The target is a DUF5069 domain-containing protein from the FCB group.

Target sequence: MIPLVSSLSYGPLNLCQLPRLWWKASLATAGHLAEDYPECSGFLDNMVLERCGLDAQTTLEHIHRERPDYLTFEAWVRQQADGGPSKETCEEWNGFIRNRIHKQEKLDDIYPAVGLDRESGVDSAVVLNHLEDWHYYFQRDLTGDGLAPWDGQVVPLVSSLDIGPLGLIQLARTWHKVQL

Starting minibinder sequence: GESLEEFLKKLFEIFIKIAKKTKDLEEIFENLKEAGYEFLKKDERFKKFSKEELYLILQYIENPFLVYYYSEKNPKFRKFIFQYLVYFLKYVI

A model of the two together, with the target as the first chain:
Amino acid sequence: MIPLVSSLSYGPLNLCQLPRLWWKASLATAGHLAEDYPECSGFLDNMVLERCGLDAQTTLEHIHRERPDYLTFEAWVRQQADGGPSKETCEEWNGFIRNRIHKQEKLDDIYPAVGLDRESGVDSAVVLNHLEDWHYYFQRDLTGDGLAPWDGQVVPLVSSLDIGPLGLIQLARTWHKVQL
Amino acid sequence: GESLEEFLKKLFEIFIKIAKKTKDLEEIFENLKEAGYEFLKKDERFKKFSKEELYLILQYIENPFLVYYYSEKNPKFRKFIFQYLVYFLKYVI
Repeated sequence: MIPLVSSLSYGPLNLCQLPRLWWKASLATAGHLAEDYPECSGFLDNMVLERCGLDAQTTLEHIHRERPDYLTFEAWVRQQADGGPSKETCEEWNGFIRNRIHKQEKLDDIYPAVGLDRESGVDSAVVLNHLEDWHYYFQRDLTGDGLAPWDGQVVPLVSSLDIGPLGLIQLARTWHKVQL
Repeated sequence: GESLEEFLKKLFEIFIKIAKKTKDLEEIFENLKEAGYEFLKKDERFKKFSKEELYLILQYIENPFLVYYYSEKNPKFRKFIFQYLVYFLKYVI
């Protein structure tokens, strides 16, 4: 399964990327993370954990063992980080991730993959990565051989996200009748 | 009552006008959040949610909206994203 939680997503801690890391690790714990997606990348995922005073091994072991919903995971982060990162740290991090751009070499690679041309002017790394995620999800999980094909009349239920995506578990108790 | 499809279509029209005005992502998201909140809170189906809950719902709409916005040359893909969000709203309310 392609992880559809964006790097721009944030929960009550106000840290972009943290929900995406949690979601990828949760998908991996369930055996559902697409094999070409690392559950903790050596870049943005490690960087957000550093802002929390955490390392990848400790964080992944916690998620794998406890399988927390996202808000429970954020509570654990607050406990480990003595109440969580400062407001200034969160704002600096969010500014960094929101303003990150891809170099031309990466744009040349992504644009054909997501159906953009140079006239779009889109160079945001996190927006383009999210476009790429949605294109892979559309091609692999919905229109490929693995999941129900898209016929233009019925969109598959978000049950492919039913292990508690995003801080939406509190909203998602209205999402999935089959969620605990 | 208005269908969730018609509701989301009106929200997307507002969001498109906002996304056209600037390339600054922080400005785009701040304006989507503000306009989206004012739009959602007026609908009876969303009045049960707190302000913070509406912001979380909007965050889940805004990120796929940008994918939709930048997929102008792929109408089948745009339709998929739109329908995905209609299903999301049906489950949330």

All structures and binding effects described here are computed predictions, not measurements.

The first trial changes the binder's Asn63 to Leu and Tyr87 to Phe. Asn63 rests against the target's Ser6, while Tyr87 grazes its Val154. The variant comes out behind in the prediction, so the starting design remains the template. The binder shifts, Leu63 meets target Leu8, Val127 and His130, and Phe87 finds no lasting partner. A hydrocarbon side chain may be a poor neighbor for the serine's hydroxyl.

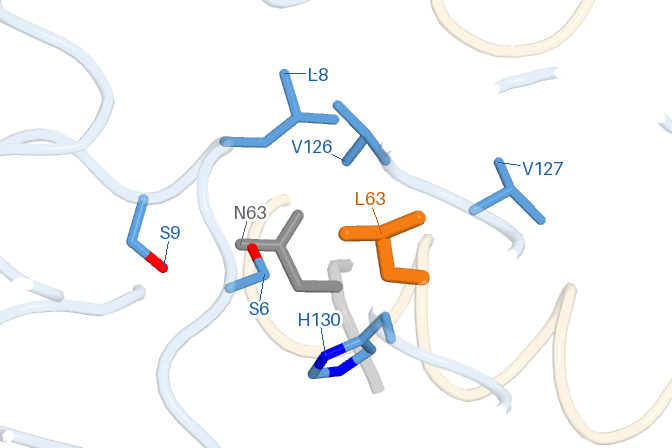
Binder Asn63 to Leu near target Ser6, Leu8, Val127 and His130, with the old side chain gray, the new one orange and target residues blue. Only one of the repeated predictions is pictured each time, with dashes for its possible hydrogen bonds; only those that persist from model to model count as bonds in the text.

Next come Val67 to Ala and Tyr84 to His. Both original residues touch the target's Trp134, and Val67 also reaches His130 and Leu131. The prediction is essentially level, and the template stays. In a shifted pose, Ala67 retains only Leu131, while His84 still meets Trp134, perhaps because one flat ring can stand in for another.

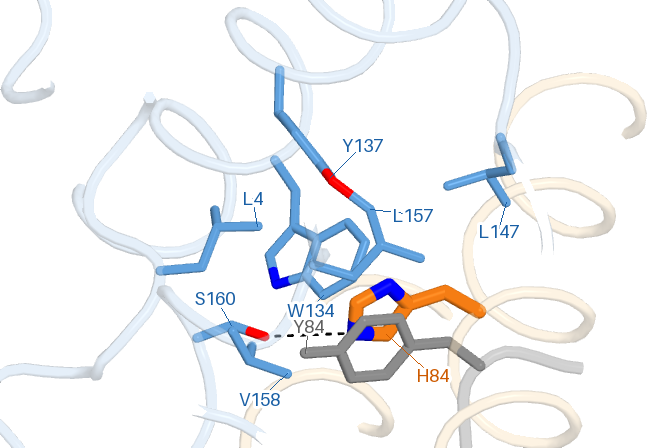
Binder Tyr84 to His, with target Trp134, Tyr137 and Leu157.

The third trial pairs Pro64 to Phe with Phe77 to Ile. Pro64 lies against the target's Trp134, and Phe77 against Trp134, His135 and Phe138. These changes are predicted to destabilize the complex severely and are dropped. No reliable binding arrangement emerges, so the cause is uncertain. A bulky ring might not fit in place of proline, or isoleucine might cover the aromatic patch poorly.

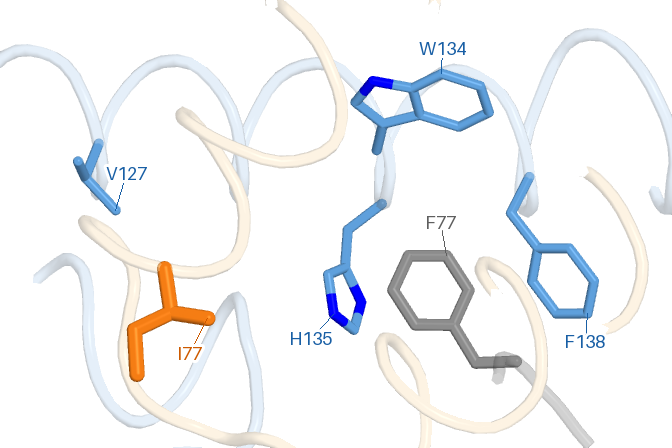
Binder Phe77 to Ile, overlaid on the template's pose beside target Trp134, His135 and Phe138.

Tyr70 to Ala and Phe80 to Trp follow. The binder's Tyr70 covers target Val122, Val127 and Leu131, while Phe80 sits among Trp134, Tyr137, Phe138, Leu142 and Trp150. The pair falls far behind in the prediction and is discarded. Ala70 only skims its surroundings, and Trp80 keeps most of its neighbors but loses Trp150 as the binder moves. Stripping a ring from a hydrophobic patch is plausibly costly, though the larger Trp80 may also contribute.

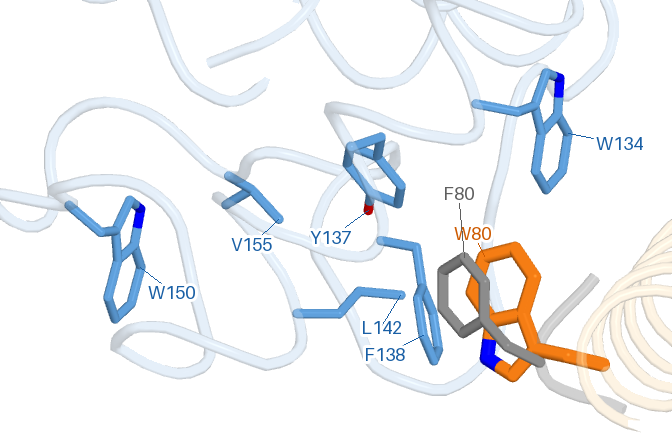
Binder Phe80 to Trp among target Trp134, Tyr137, Phe138, Leu142 and Trp150.

The fifth trial makes Tyr55 to Ile and Lys73 to Asn. Tyr55 has no consistent partner, whereas Lys73, in a binder loop, forms a salt bridge with the target's Asp117. This variant comes out ahead in the prediction and becomes the template. Ile55 brushes target Tyr10, Asn73 makes no lasting contact, and the binder repositions. The contacts do not explain the gain, but the salt bridge appears dispensable.

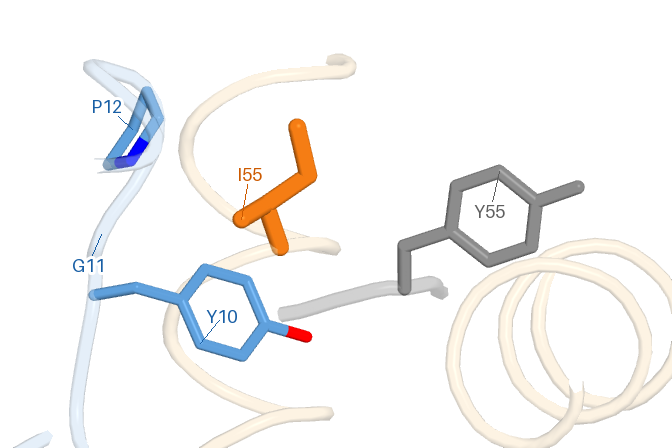
Binder Tyr55 to Ile beside target Tyr10, Gly11 and Pro12.

On this template, Glu26 to Lys is combined with Phe29 to Gln. Glu26 leans on the target's Arg98 and hydrogen-bonds to Asn99, and Phe29 touches Leu8 and Arg98. Together the changes are predicted to stabilize the complex, and both are carried forward. Lys26 stays against Arg98 without the bond to Asn99. Gln29 hydrogen-bonds to Arg98 and the backbone of Leu8, and also touches Tyr10. An amide can satisfy polar groups that a phenyl ring merely covers, which may account for the improvement, although neither change is tested alone.

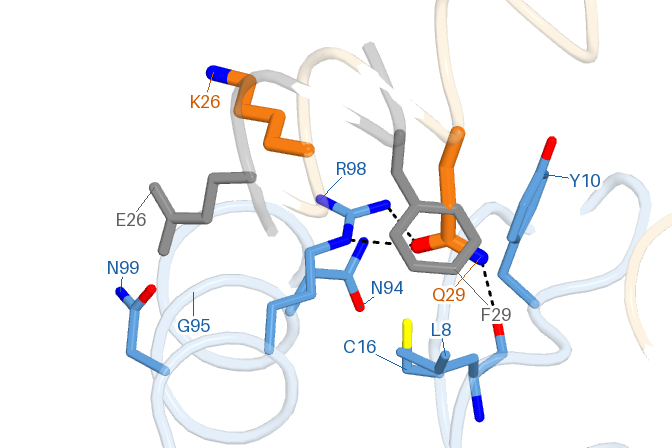
Binder Phe29 to Gln and Glu26 to Lys, with target Leu8, Tyr10, Arg98 and Asn99.

The seventh trial takes Val67 to Thr and Tyr91 to Phe. Val67 sits against target His130, Leu131 and Trp134, and Tyr91 now lies along Arg173, Thr174 and Lys177. The prediction puts the variant far behind, leaving the template in place. The binder has no dependable placement from which to read contacts. Since alanine was tolerated at position 67 in an earlier pair, burying threonine's hydroxyl is a likelier problem there than size, but the hydroxyl removed from Tyr91 could matter too.

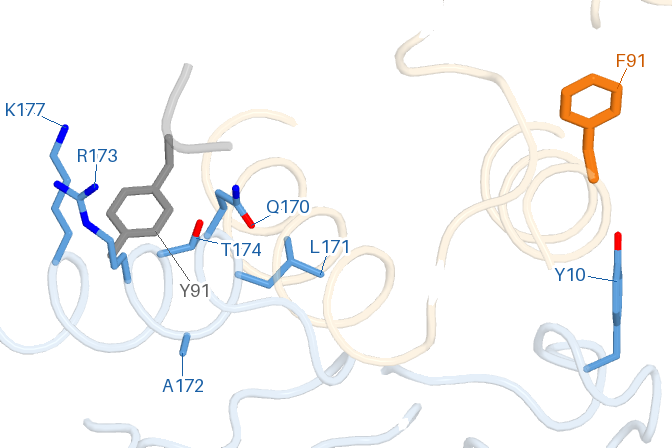
Binder Tyr91 to Phe, overlaid on the template's pose near target Arg173, Thr174 and Lys177.

Leu56 to Phe and Gln59 to Trp are tried next. Leu56 contacts the target's Pro12, Tyr70 and Leu71, while Gln59 rests on Tyr10 and hydrogen-bonds to the backbone of Gly11. The pair is predicted to destabilize the complex and is set aside. In the altered pose, Phe56 touches target Tyr70 and Pro165, and Trp59 touches Val5, Ser9 and Pro19. The added bulk may displace the helix, and the new contacts seem not to repay the lost hydrogen bond.

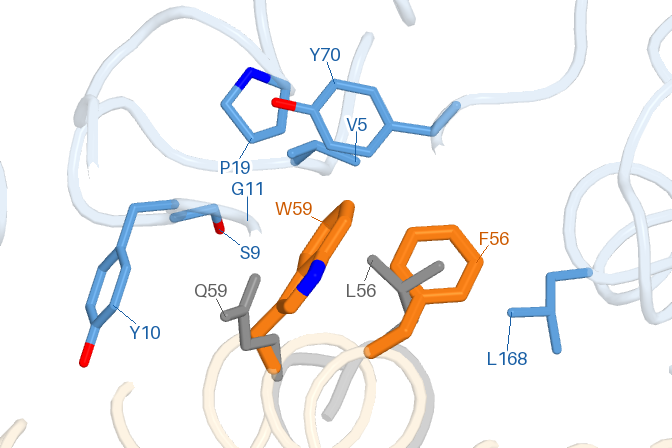
Binder Leu56 to Phe and Gln59 to Trp, with target Val5, Ser9, Tyr10, Gly11 and Tyr70.

The ninth trial changes Leu25 to Trp and Gln59 to Thr. Leu25 nestles between target Leu8, Arg98 and Val127, and Gln59 has its contacts with Tyr10 and Gly11. This combination comes out behind in the prediction and is not kept. The binder moves, Trp25 loses Leu8, and Thr59 touches Ser9 and bonds to the backbone of Tyr10 instead of Gly11. Glutamine's particular reach may matter, as may leucine's fit.

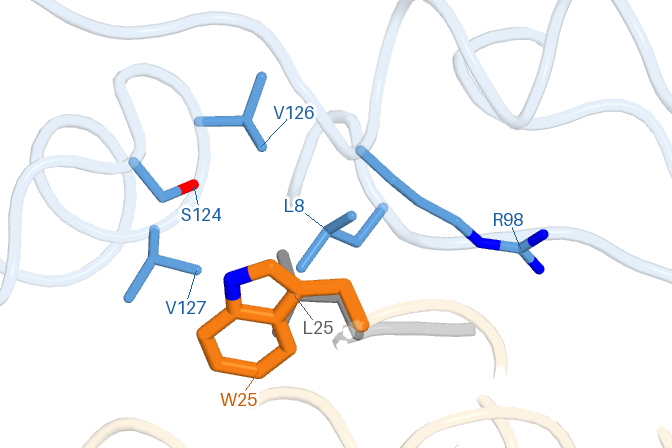
Binder Leu25 to Trp near target Leu8, Arg98 and Val127.

Glu53 to Asp and Tyr60 to Trp alter binder residues that have no persistent target contact in this template. Predicted binding hardly moves, and the template is retained. With the binder shifted, Asp53 grazes target Leu71 and Ile169, and Trp60 reaches Val5. These contacts may be too peripheral to add much.

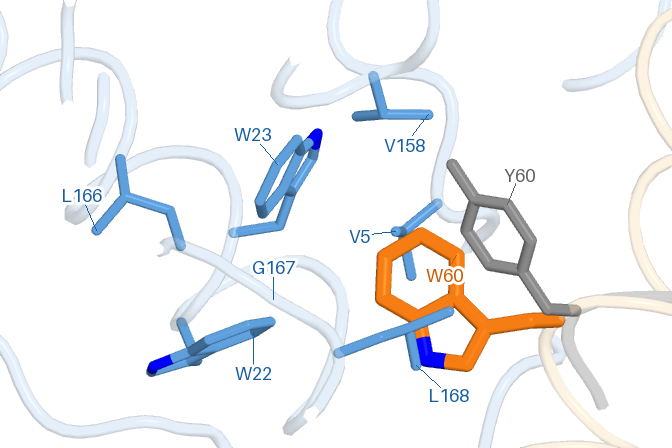
Binder Tyr60 to Trp, with target Val5, Trp22, Trp23 and Leu168.

The eleventh trial combines Leu25 to Phe with Ile81 to Lys. Leu25 touches the target's Leu8, Arg98 and Val127, and Ile81 touches Trp134. A large destabilization is predicted, so neither change survives. The model cannot place the binder with confidence, leaving the reason open. Lysine may bring a charge into a hydrophobic cluster, and a rigid ring may fit position 25 poorly.

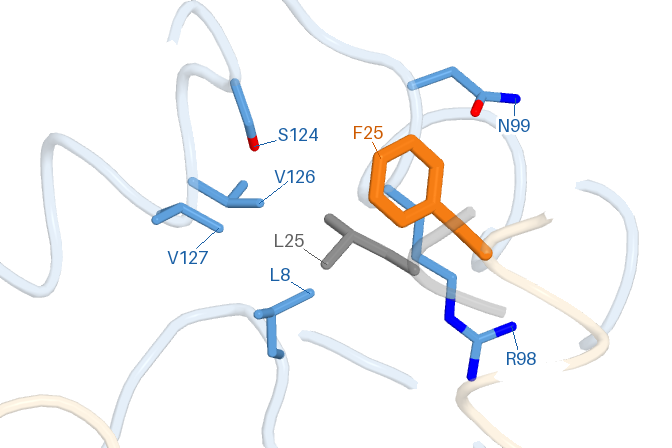
Binder Leu25 to Phe, overlaid on the template's pose beside target Leu8, Arg98 and Val127.

Then come Leu25 to Ser and Leu56 to Glu. The first leucine meets target Leu8, Arg98 and Val127, and the second meets Pro12, Tyr70 and Leu71. The variant lands far behind the template in the prediction and is dropped. The binder slides, bringing Ser25 to target Val122 and Ser124, and Glu56 to the stretch from Gly164 to Leu168. Binder Gln29 loses its hydrogen bonds, and binder Asp24 approaches the like-charged target Asp123. The leucines probably help hold the helices where their polar neighbors can pair up.

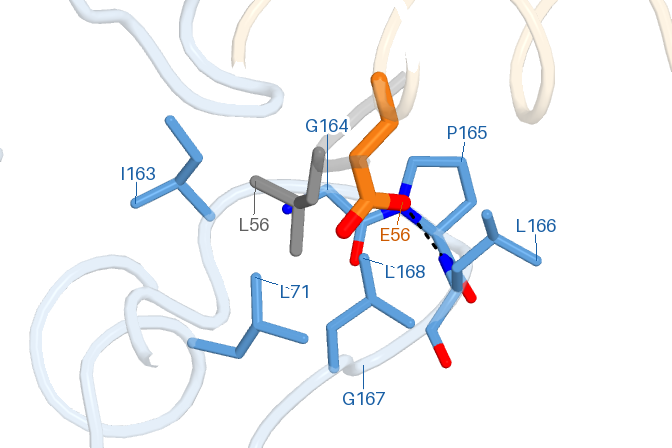
Binder Leu56 to Glu, with target Leu71, Gly164, Pro165, Leu166 and Leu168.

The thirteenth trial makes Leu66 to Gln and Phe80 to Tyr. Leu66 only brushes the target's Leu8, whereas Phe80 is surrounded by Trp134, Tyr137, Phe138, Leu142 and Trp150. The changes are predicted to destabilize the complex, and the template stands. Gln66 makes only glancing contacts, and Tyr80 keeps just Phe138 in a shifted pose. Along with the earlier tryptophan variant, this suggests a pocket with little tolerance for anything larger or more polar than phenylalanine.

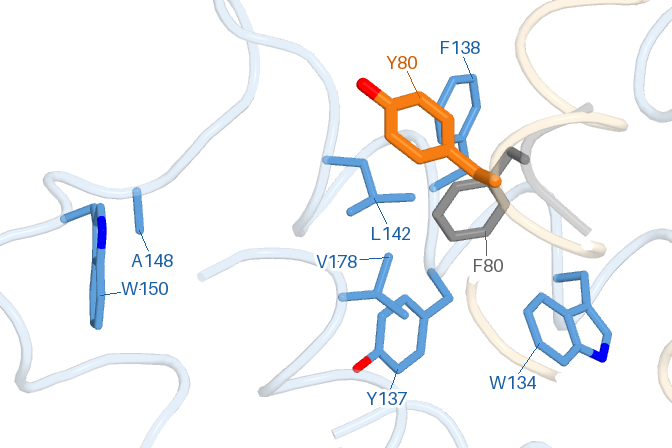
Binder Phe80 to Tyr, with target Trp134, Tyr137, Phe138, Leu142 and Trp150.

Asn63 to Asp and Tyr87 to Gln come next. In the current template, Asn63 hydrogen-bonds to the target's Ser6 and Ser9 and touches His130, while Tyr87 lies against Lys177 and Val178. The pair comes out ahead in the prediction and forms the new template. Asp63 keeps the serine bonds, adds one to the backbone of Ser6, and bonds to His130 through its own backbone. Gln87 settles against target Val154 and Leu157, and binder Phe80 gains Val155. A carboxylate is well suited to accepting bonds from hydroxyls and backbone amides, though Gln87 may share the credit.

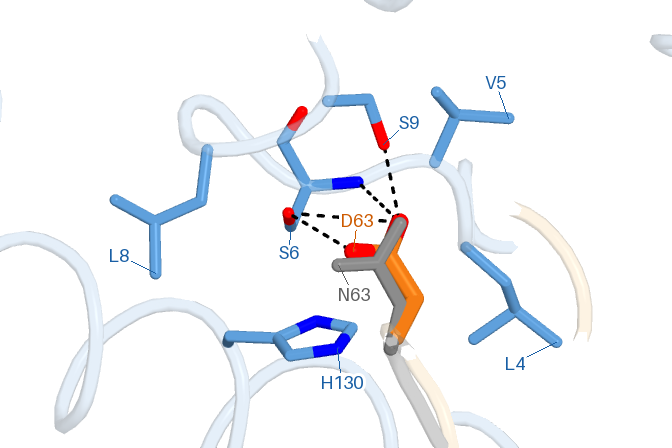
Binder Asn63 to Asp, with target Ser6, Ser9 and His130.

The fifteenth trial changes Leu56 to Val and Tyr91 to Arg. Leu56 touches the target's Tyr70 and Leu71, and Tyr91 now hydrogen-bonds to the backbone of Ala172. The prediction shows no clear difference, so the template is unchanged. As the binder shifts, Val56 meets target Leu71, Leu157 and Val158, while Arg91 touches Ile163 and bonds to the backbone of Asp162. Each change seems to trade one interaction for a comparable one.

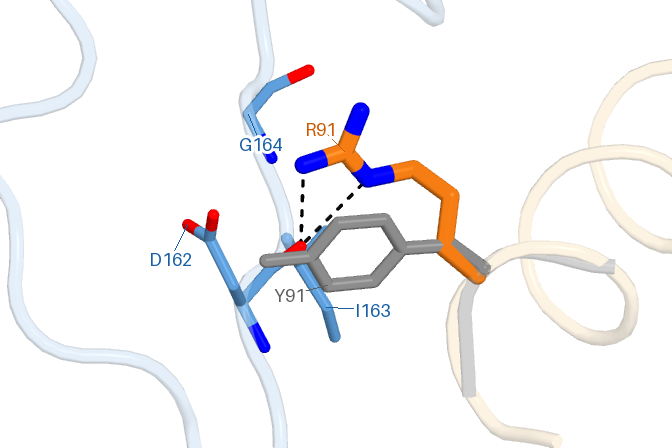
Binder Tyr91 to Arg near target Asp162, Ile163 and Gly164, with the template overlaid on the new pose.

The sixteenth trial pairs Asp63 to Phe with Tyr70 to His. Asp63 hydrogen-bonds with target Ser6, Ser9 and His130, and the binder's Tyr70 covers Val122, Val127 and Leu131. The variant falls behind in the prediction and is set aside. Phe63 touches Ser6, Leu8 and Ser9 without hydrogen bonds, and His70 loses Val127. As with leucine earlier, a nonpolar residue at 63 probably leaves the serines unsatisfied, while histidine offers the hydrophobic patch less surface.

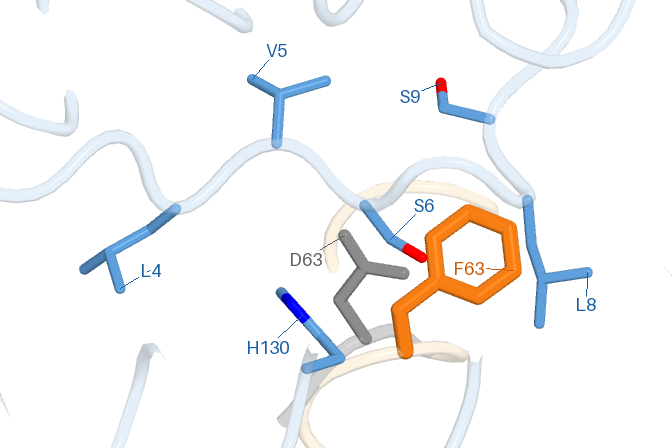
Binder Asp63 to Phe, with target Ser6, Leu8, Ser9 and His130.

The best design is the template from the fourteenth trial, which comes out far ahead of the start in the prediction and has a confidently modelled interface. It carries Glu26 to Lys, Phe29 to Gln, Tyr55 to Ile, Asn63 to Asp, Lys73 to Asn and Tyr87 to Gln.

Final sequence: GESLEEFLKKLFEIFIKIAKKTKDLKEIQENLKEAGYEFLKKDERFKKFSKEELILILQYIEDPFLVYYYSENNPKFRKFIFQYLVQFLKYVI

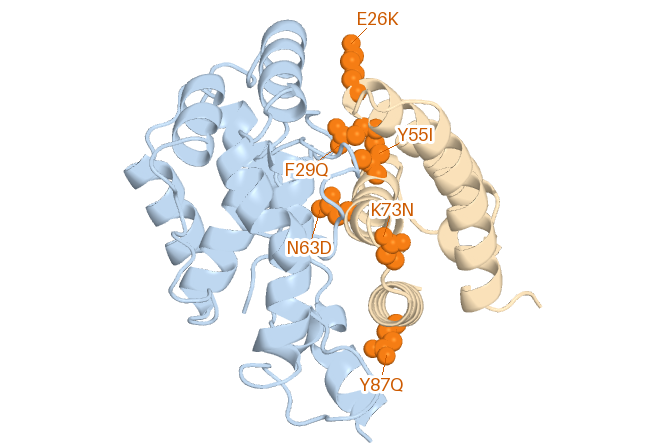
The whole final complex, with the target pale blue, the binder pale orange and side chains that differ from the start as orange spheres.

For this target, the predictions favor a closely fitted hydrophobic face, although paired changes leave each position's share uncertain. Binder Pro64, Val67, Phe77, Phe80, Ile81 and Tyr84 gather around the target's Trp134, and binder Tyr70 covers Val122, Val127 and Leu131. Leucine suits position 25, between target Leu8, Arg98 and Val127, and leucine or valine suits position 56, beside target Leu71.

Along the target's loop from Ser6 to Gly11, the predictions favor hydrogen-bonding side chains: glutamine at binder positions 29 and 59, and aspartate at 63. They disfavor variants with nonpolar residues at 63, larger rings at 80, smaller side chains at 70, aromatics at 25, or polar and charged groups at 25, 56, 67 and 81. Binder positions 53, 60 and 73 appear more forgiving.